The target is an mRNA interferase toxin of the RelE/StbE family, part of a type II toxin-antitoxin system from Candidatus Shapirobacteria. The site is a mostly helical surface, and the binder is an antibody Fv.

Target sequence: MVEIVFSKTFCKFYSDRIFHSLKLSDRFVEQVKLFSRNSSSPFLADHQLQGEMKKYRAFSVTSDIRIIYQIIGDQTVRFVDTSTHEQVYGK

Starting design: VH: QVQLVQSGAEVKKPGASVKVSCKASGYTFTDYSMHWVRQAPGQGLEWIGYINFKEGETYYNQKFKNRVTMTRDTSTSTAYMELSRLRSEDTAVYYCARAFLGFSDDDDGEEIWGQGTTLTVSS VL: DIQMTQSPSSLSASVGDRVTITCKASQSIFTVFKIHFNWYQQKPGKAPKLLIYAAEFLQSGVPSRFSGSGSGTDFTLTISPVQAEDFATYYCQQAYPYGNTFGAGTKLELK

Here is the predicted structure of the unmutated complex.
């Protein structure tokens, strides 16, 4: 369905923030599988970011952890960051 | 500079145990995980498991989980891998490696391997 | 769990050739696990050296004649042009926590 590619930055943050935990790794896999099949699923809470970040979208891994991505083709997205709710929204 | 120095060669009989050490120097030991990989004579590489040094968490290859124990001593910056109930098939060179997954720091995060420890298991 | 079938087991090439080494997973490596897909070079009597991480990124100090690609079940390492120092055995690795495995290796021999 959707082709996913990774930036170097995403790979580093994934390693630091998700890979250290088997539970987070399993949850990440679950959510990315859902995203690749149906990016409109309400379980993702997928949305466009605001302001200068408006070229990016985000979806949830956990209640706190998000995947930040950009659309780069018809069915191709690039994962660019994985951050907490606080890091994404600042409040 | 950054080094992983392993203990010397071991000769064991079937049924015995072996404990290989891997002493790290030249970096902050607790910031990295340590992986253990072995290579039987003329064979490919086989991953055994890893240990997270800060918290002591381990994850073992299912093949070894009932025979392997990985530990660390943060005060001496040394990792240990113990393999029990040895068989002749355990004859191999055993390596420790830092940052085996390739995602460590770009500038100082080169993957570093120990020199290898030869284990011979013979009856 | 996941087995990596590497091919060919050996090959011969001349300096200047383009060679491709492939690795096939026993089940689809979902895109996220591509992050943990690596290529290693090993010369006799030495520890392995990381060449490619996350299927496609060159490790620091690795020449640009090495490249990696792939997804799903099929991953490739390409060397172009082959140099004399590239004589070695090459291993793929899938390092996902549940099934960290290496391929059986490909020996590259210079003609």

Numbering is sequential along each chain rather than following an antibody scheme. Binder residues carry the prefix VH or VL, and residues without a prefix belong to the target.

The site's helices present nonpolar and aromatic side chains, including F10, C11, Y14, L22, F28, V29 and V32, among polar ones such as K8, S15, D16, S25, D26 and K33. Strand residues I4 and F6 and loop residues S7, F19, H20 and S21 extend the surface. Every structure and outcome here is computed, and nothing has been measured.

Each mutant is compared with the reference, the best design so far, which at first is the starting design.

The substitution VL K34->R leaves the ranking about the same. This CDR-L1 lysine only grazes F6, and so does the arginine, while VL Y96 picks up a contact with F19. Exchanging one long, positive side chain for another at the edge of the interface probably changes little.

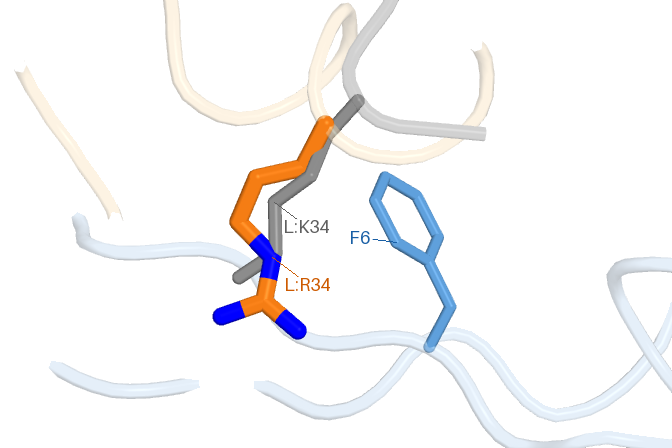
VL K34->R beside target F6, with the old side chain in gray, the new one in orange and the target in blue. Dashes in these pictures mark polar contacts in a single prediction; a bond that most other predictions lack is treated as absent in the text.

With VL F30->I and VL F57->K together, computed binding goes down sharply. In the reference, VL F30 of CDR-L1 lies against target V32 and K33, and VL F57 of CDR-L2 covers S7, K8 and C11. The mutant cannot be placed reliably, so its contacts are unknown. Losing either ring could matter, as could bringing a positive charge near K8.

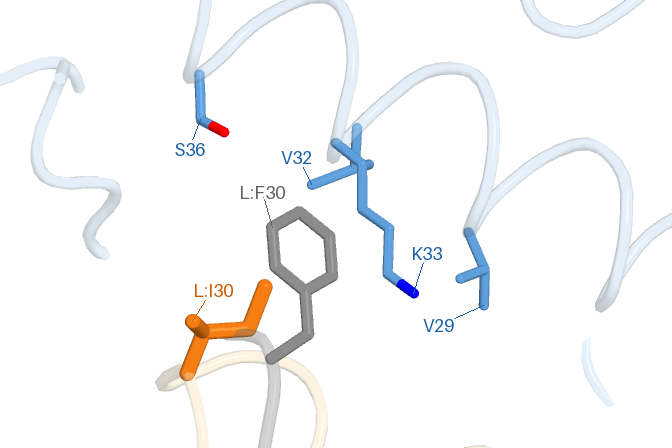
VL F30->I with target V29, V32, K33 and S36.

The mutant VL I35->N ranks far lower. The isoleucine, in CDR-L1, sits among F6, F10, C11 and Y14, and with asparagine no dependable binding arrangement emerges. The side chains are similar in size, so the likely cost is burying a polar amide in a hydrophobic pocket.

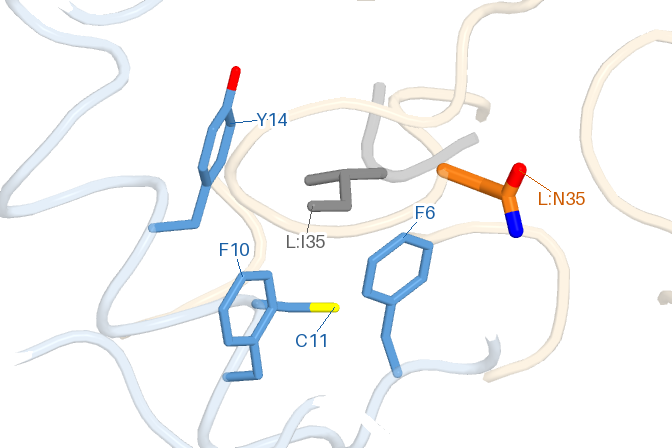
VL I35->N, laid onto the earlier design's pose, with target F6, F10, C11 and Y14.

On its own, VL F30->M comes out behind in the prediction. The ring that meets target V32 and K33 is gone, and the binder's placement becomes uncertain. Methionine is also hydrophobic, which suggests that the flat, rigid shape of phenylalanine matters too.

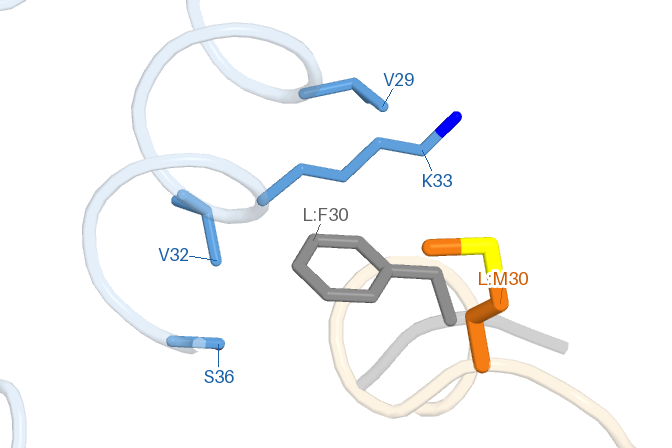
VL F30->M with target V29, V32, K33 and S36.

Combining VH D107->E with VL F30->R is expected to hurt. VH D107, in CDR-H3, has no consistent target contact in the reference, and the mutant's own contacts cannot be read with confidence. An arginine beside target V32 and the positive K33 is the more plausible cause, although the pair does not isolate it.

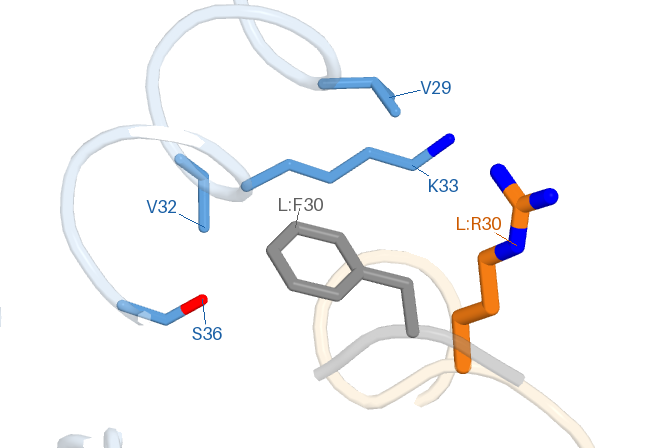
VL F30->R with target V29, V32, K33 and S36.

A mutant carrying VL I35->V and VL F57->Y ranks lower. It yields no trustworthy complex, so we reason from the old contacts. Valine is one carbon smaller and may underfill the pocket at F6, F10, C11 and Y14, while tyrosine adds a hydroxyl to be accommodated near S7, K8 and C11. Either conservative change could be responsible.

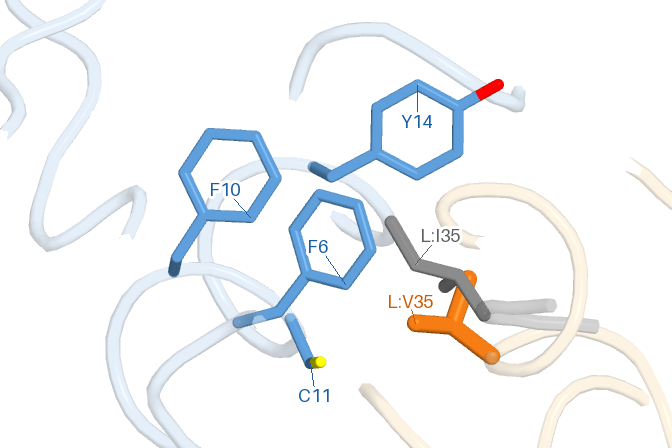
VL I35->V with target F6, F10, C11 and Y14.

After VL P97->N, computed binding goes down. This CDR-L3 proline rests against F19 and L22, whereas the asparagine mutant has no well-defined position on the target. Proline offers a nonpolar ring and restrains the backbone, and asparagine may forfeit both benefits.

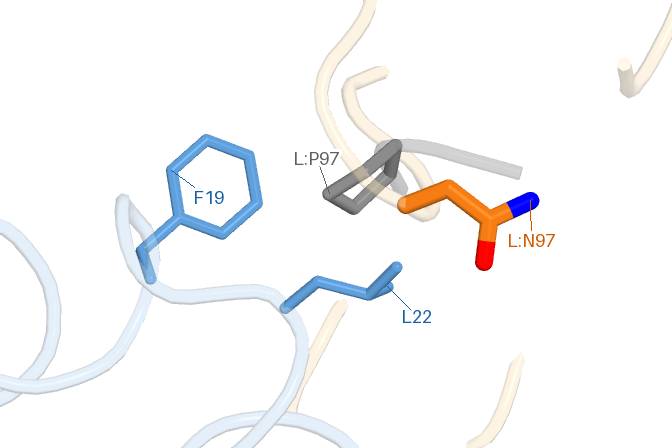
VL P97->N with target F19 and L22.

The pair VL I35->Y and VL P97->W comes out far behind in the prediction. Both original residues already touch the target, one in the pocket around F10 and the other at F19 and L22. Large aromatic replacements may crowd these places, but the modelled complex is too uncertain to show it.

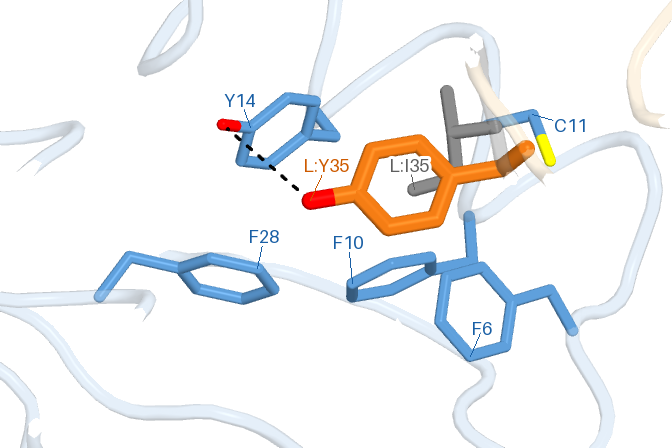
VL I35->Y with target F6, F10, C11, Y14 and F28.

For VL V32->G, computed binding is essentially unchanged. The CDR-L1 valine contacts F28 and V29, while glycine only brushes target F6, F28 and V32. Elsewhere, VH E57 gains a contact with L22. The valine side chain appears dispensable, a reminder that a contact need not contribute much. The starting design remains the reference.

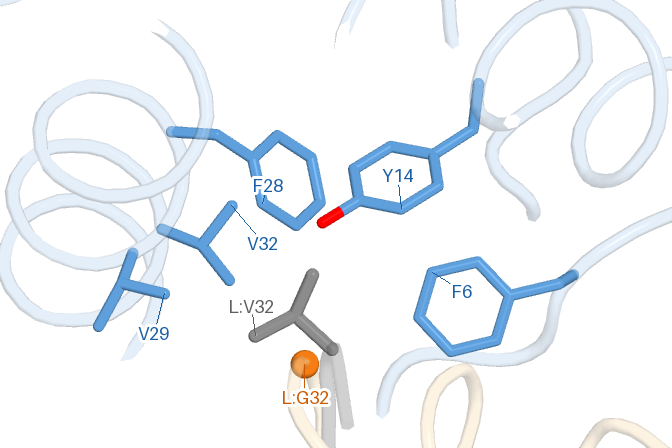
VL V32->G with target F6, Y14, F28, V29 and V32.

The mutant VH F103->D ranks far higher. The CDR-H3 phenylalanine lies against C11 and S15, whereas the aspartate forms a salt bridge with K8. Other contacts shift as well: VH S33 meets H20, VH A99 meets F19, and VH E57 meets L22 as VH Y59 leaves it. Pairing opposite charges probably suits this spot better than a bulky ring does, and it may also let VH settle differently. This mutant becomes the reference.

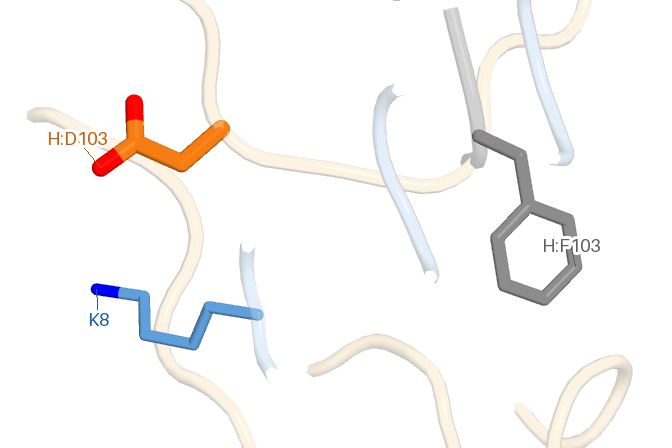
VH F103->D with target K8, the old binder laid onto the new pose.

Adding VH F100->Y and VL I35->L is expected to help. In CDR-H3, the tyrosine keeps the phenylalanine's contact with S15 and adds a hydrogen bond to D16, a natural partner for a hydroxyl. The leucine retains F6, F10 and Y14 but trades C11 for F28, offering the same nonpolar volume with different branching. VL F30 loses a contact with S36. Either substitution or both could explain the gain, and both join VH D103 in the new reference.

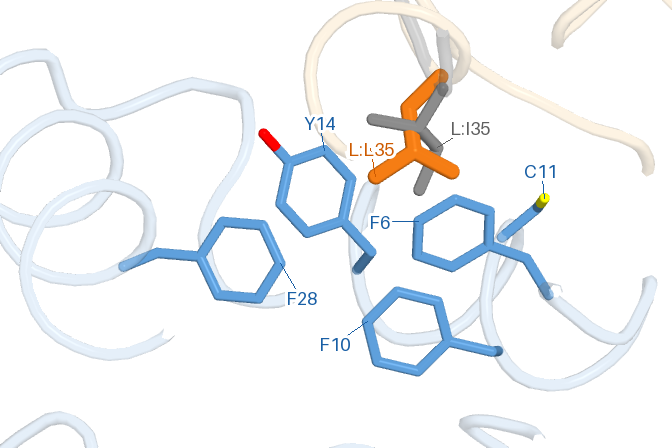
VL I35->L with target F6, F10, C11, Y14 and F28.

With VH N52->Y and VL Y53->L, the design ranks far lower. The CDR-H2 asparagine hydrogen bonds to the backbone of H20, while tyrosine merely leans on that residue. The framework residue VL Y53 touches C11, a contact that leucine does not sustain. VH Y32 also loses H20, VH S33 loses its backbone hydrogen bond there, and VH Y50 leaves L22, although VH Y59 regains it. A disturbed polar network around H20 is a plausible cause, and the loss at C11 may add to it.

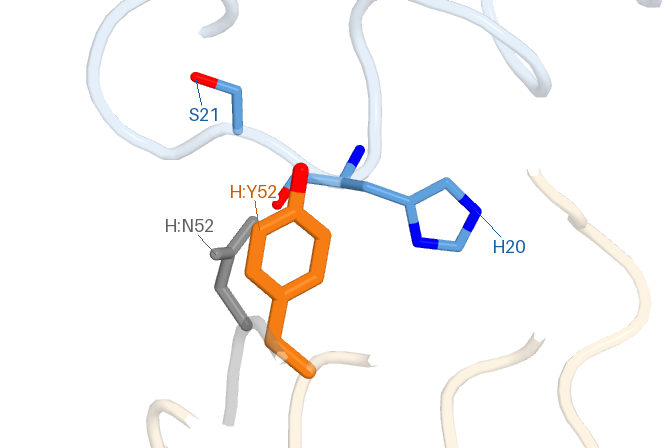
VH N52->Y with target H20 and S21.

The substitutions VL Y53->E and VL Y96->R send computed binding down steeply. In the reference, VL Y53 meets C11, and VL Y96 of CDR-L3 lies along S25 and V29 while hydrogen bonding to D26. The mutant gives no reliable contacts to compare. Arginine could in principle pair with D26, but charged side chains probably replace the packing of these rings poorly.

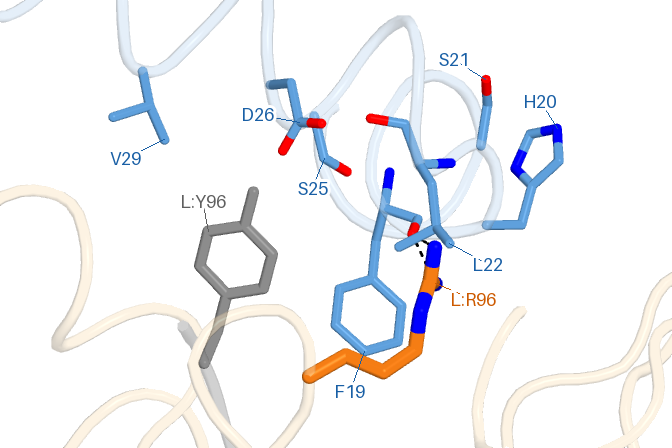
VL Y96->R with target F19, H20, S21, L22, S25, D26 and V29.

Together, VH D31->S and VL Y98->D fall far behind in the prediction. The CDR-H1 position skims H20 both before and after. In CDR-L3, however, the tyrosine contacts L22 and D26 and hydrogen bonds to the latter, and aspartate keeps none of this. That makes the VL change the likelier cause, perhaps compounded by repulsion from D26.

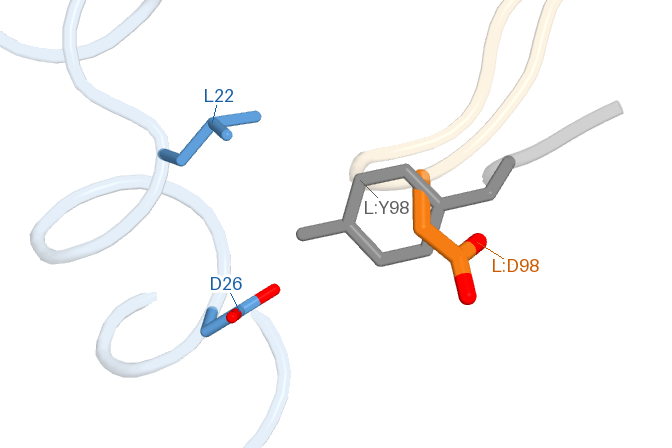
VL Y98->D with target L22 and D26.

The single substitution VL F33->A is expected to hurt greatly. The CDR-L1 ring rests on V29, and alanine makes no lasting contact. VL P97 gains a contact with S25, but the H20 loop loses packing from VH Y32 and hydrogen bonds involving backbone atoms from VH S33 and VH Y50. These effects on the other chain suggest that the ring helps position the whole Fv.

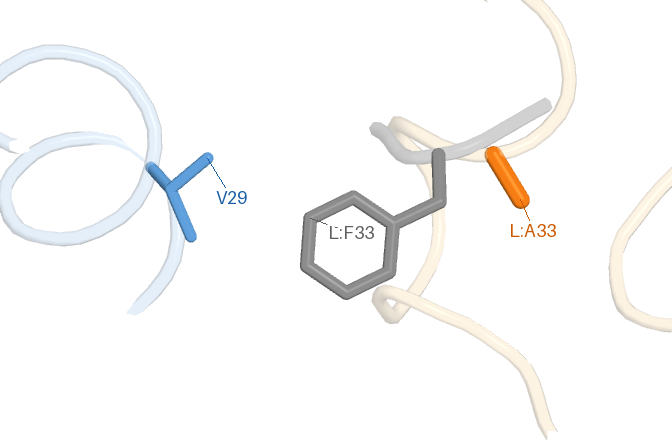
VL F33->A with target V29.

When VL F30->S is paired with VL Y96->K, the mutant ranks far lower. Serine gives up target V32 and K33, and lysine only grazes F19 in place of the tyrosine's contacts with S25, V29 and D26. H20 also loses its contact with VH Y32 and its hydrogen bonds with VH S33. Removing the rings seems to loosen the wider interface, though their shares cannot be separated.

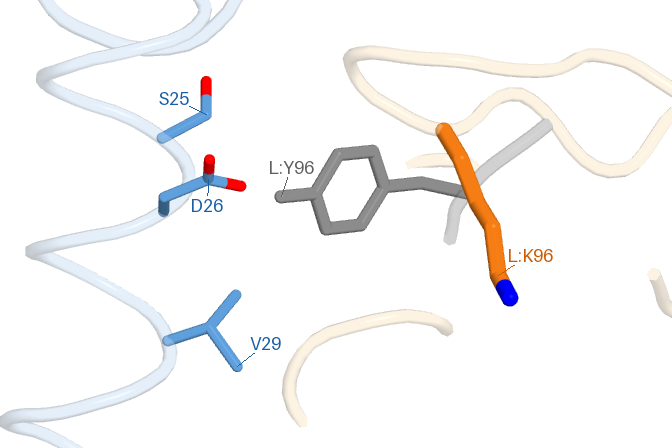
VL Y96->K with target S25, D26 and V29.

The best design overall carries VH F103->D, VH F100->Y and VL I35->L. It ranks far higher than the starting design, and its interface is predicted with moderate confidence.

Final design: VH: QVQLVQSGAEVKKPGASVKVSCKASGYTFTDYSMHWVRQAPGQGLEWIGYINFKEGETYYNQKFKNRVTMTRDTSTSTAYMELSRLRSEDTAVYYCARAYLGDSDDDDGEEIWGQGTTLTVSS VL: DIQMTQSPSSLSASVGDRVTITCKASQSIFTVFKLHFNWYQQKPGKAPKLLIYAAEFLQSGVPSRFSGSGSGTDFTLTISPVQAEDFATYYCQQAYPYGNTFGAGTKLELK

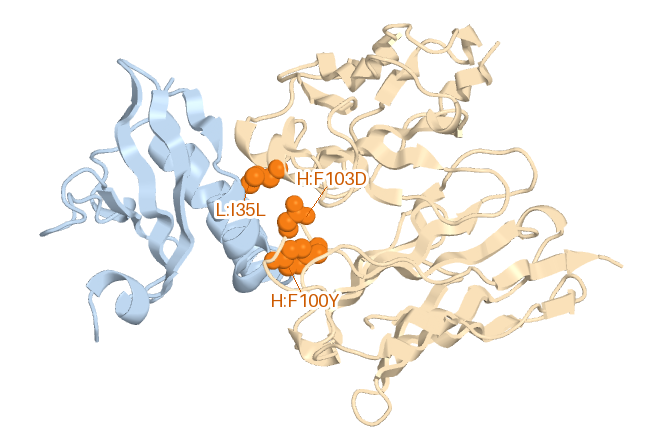
The whole final complex, with the target in pale blue, the binder in pale orange and the side chains that differ from the start as orange spheres.

Against this target, the predictions favor well-fitted hydrophobic side chains from VL. A medium aliphatic residue such as VL L35 suits the pocket of F6, F10, Y14 and F28, with the rings of VL F30 and VL F33 against target V32 and V29. Tyrosines at VL Y96 and VL Y98 combine packing with hydrogen bonds to D26, and VL Y53 and VL F57 cover C11, although the evidence for these four comes from paired substitutions. VL K34 tolerates arginine, and VL V32 tolerates glycine.

From VH, the predictions favor polar partners: an acidic VH D103 for K8, a hydroxyl-bearing VH Y100 for D16 (tested only alongside VL L35), and hydrogen bonds to H20 from VH S33, VH Y50 and VH N52. They argue against a polar residue in the hydrophobic pocket, against replacing VL P97, and against trading the contacting VL rings for small, flexible or charged side chains. More tentatively, they disfavor shrinking or enlarging VL L35 and putting a bulky residue in place of VH N52.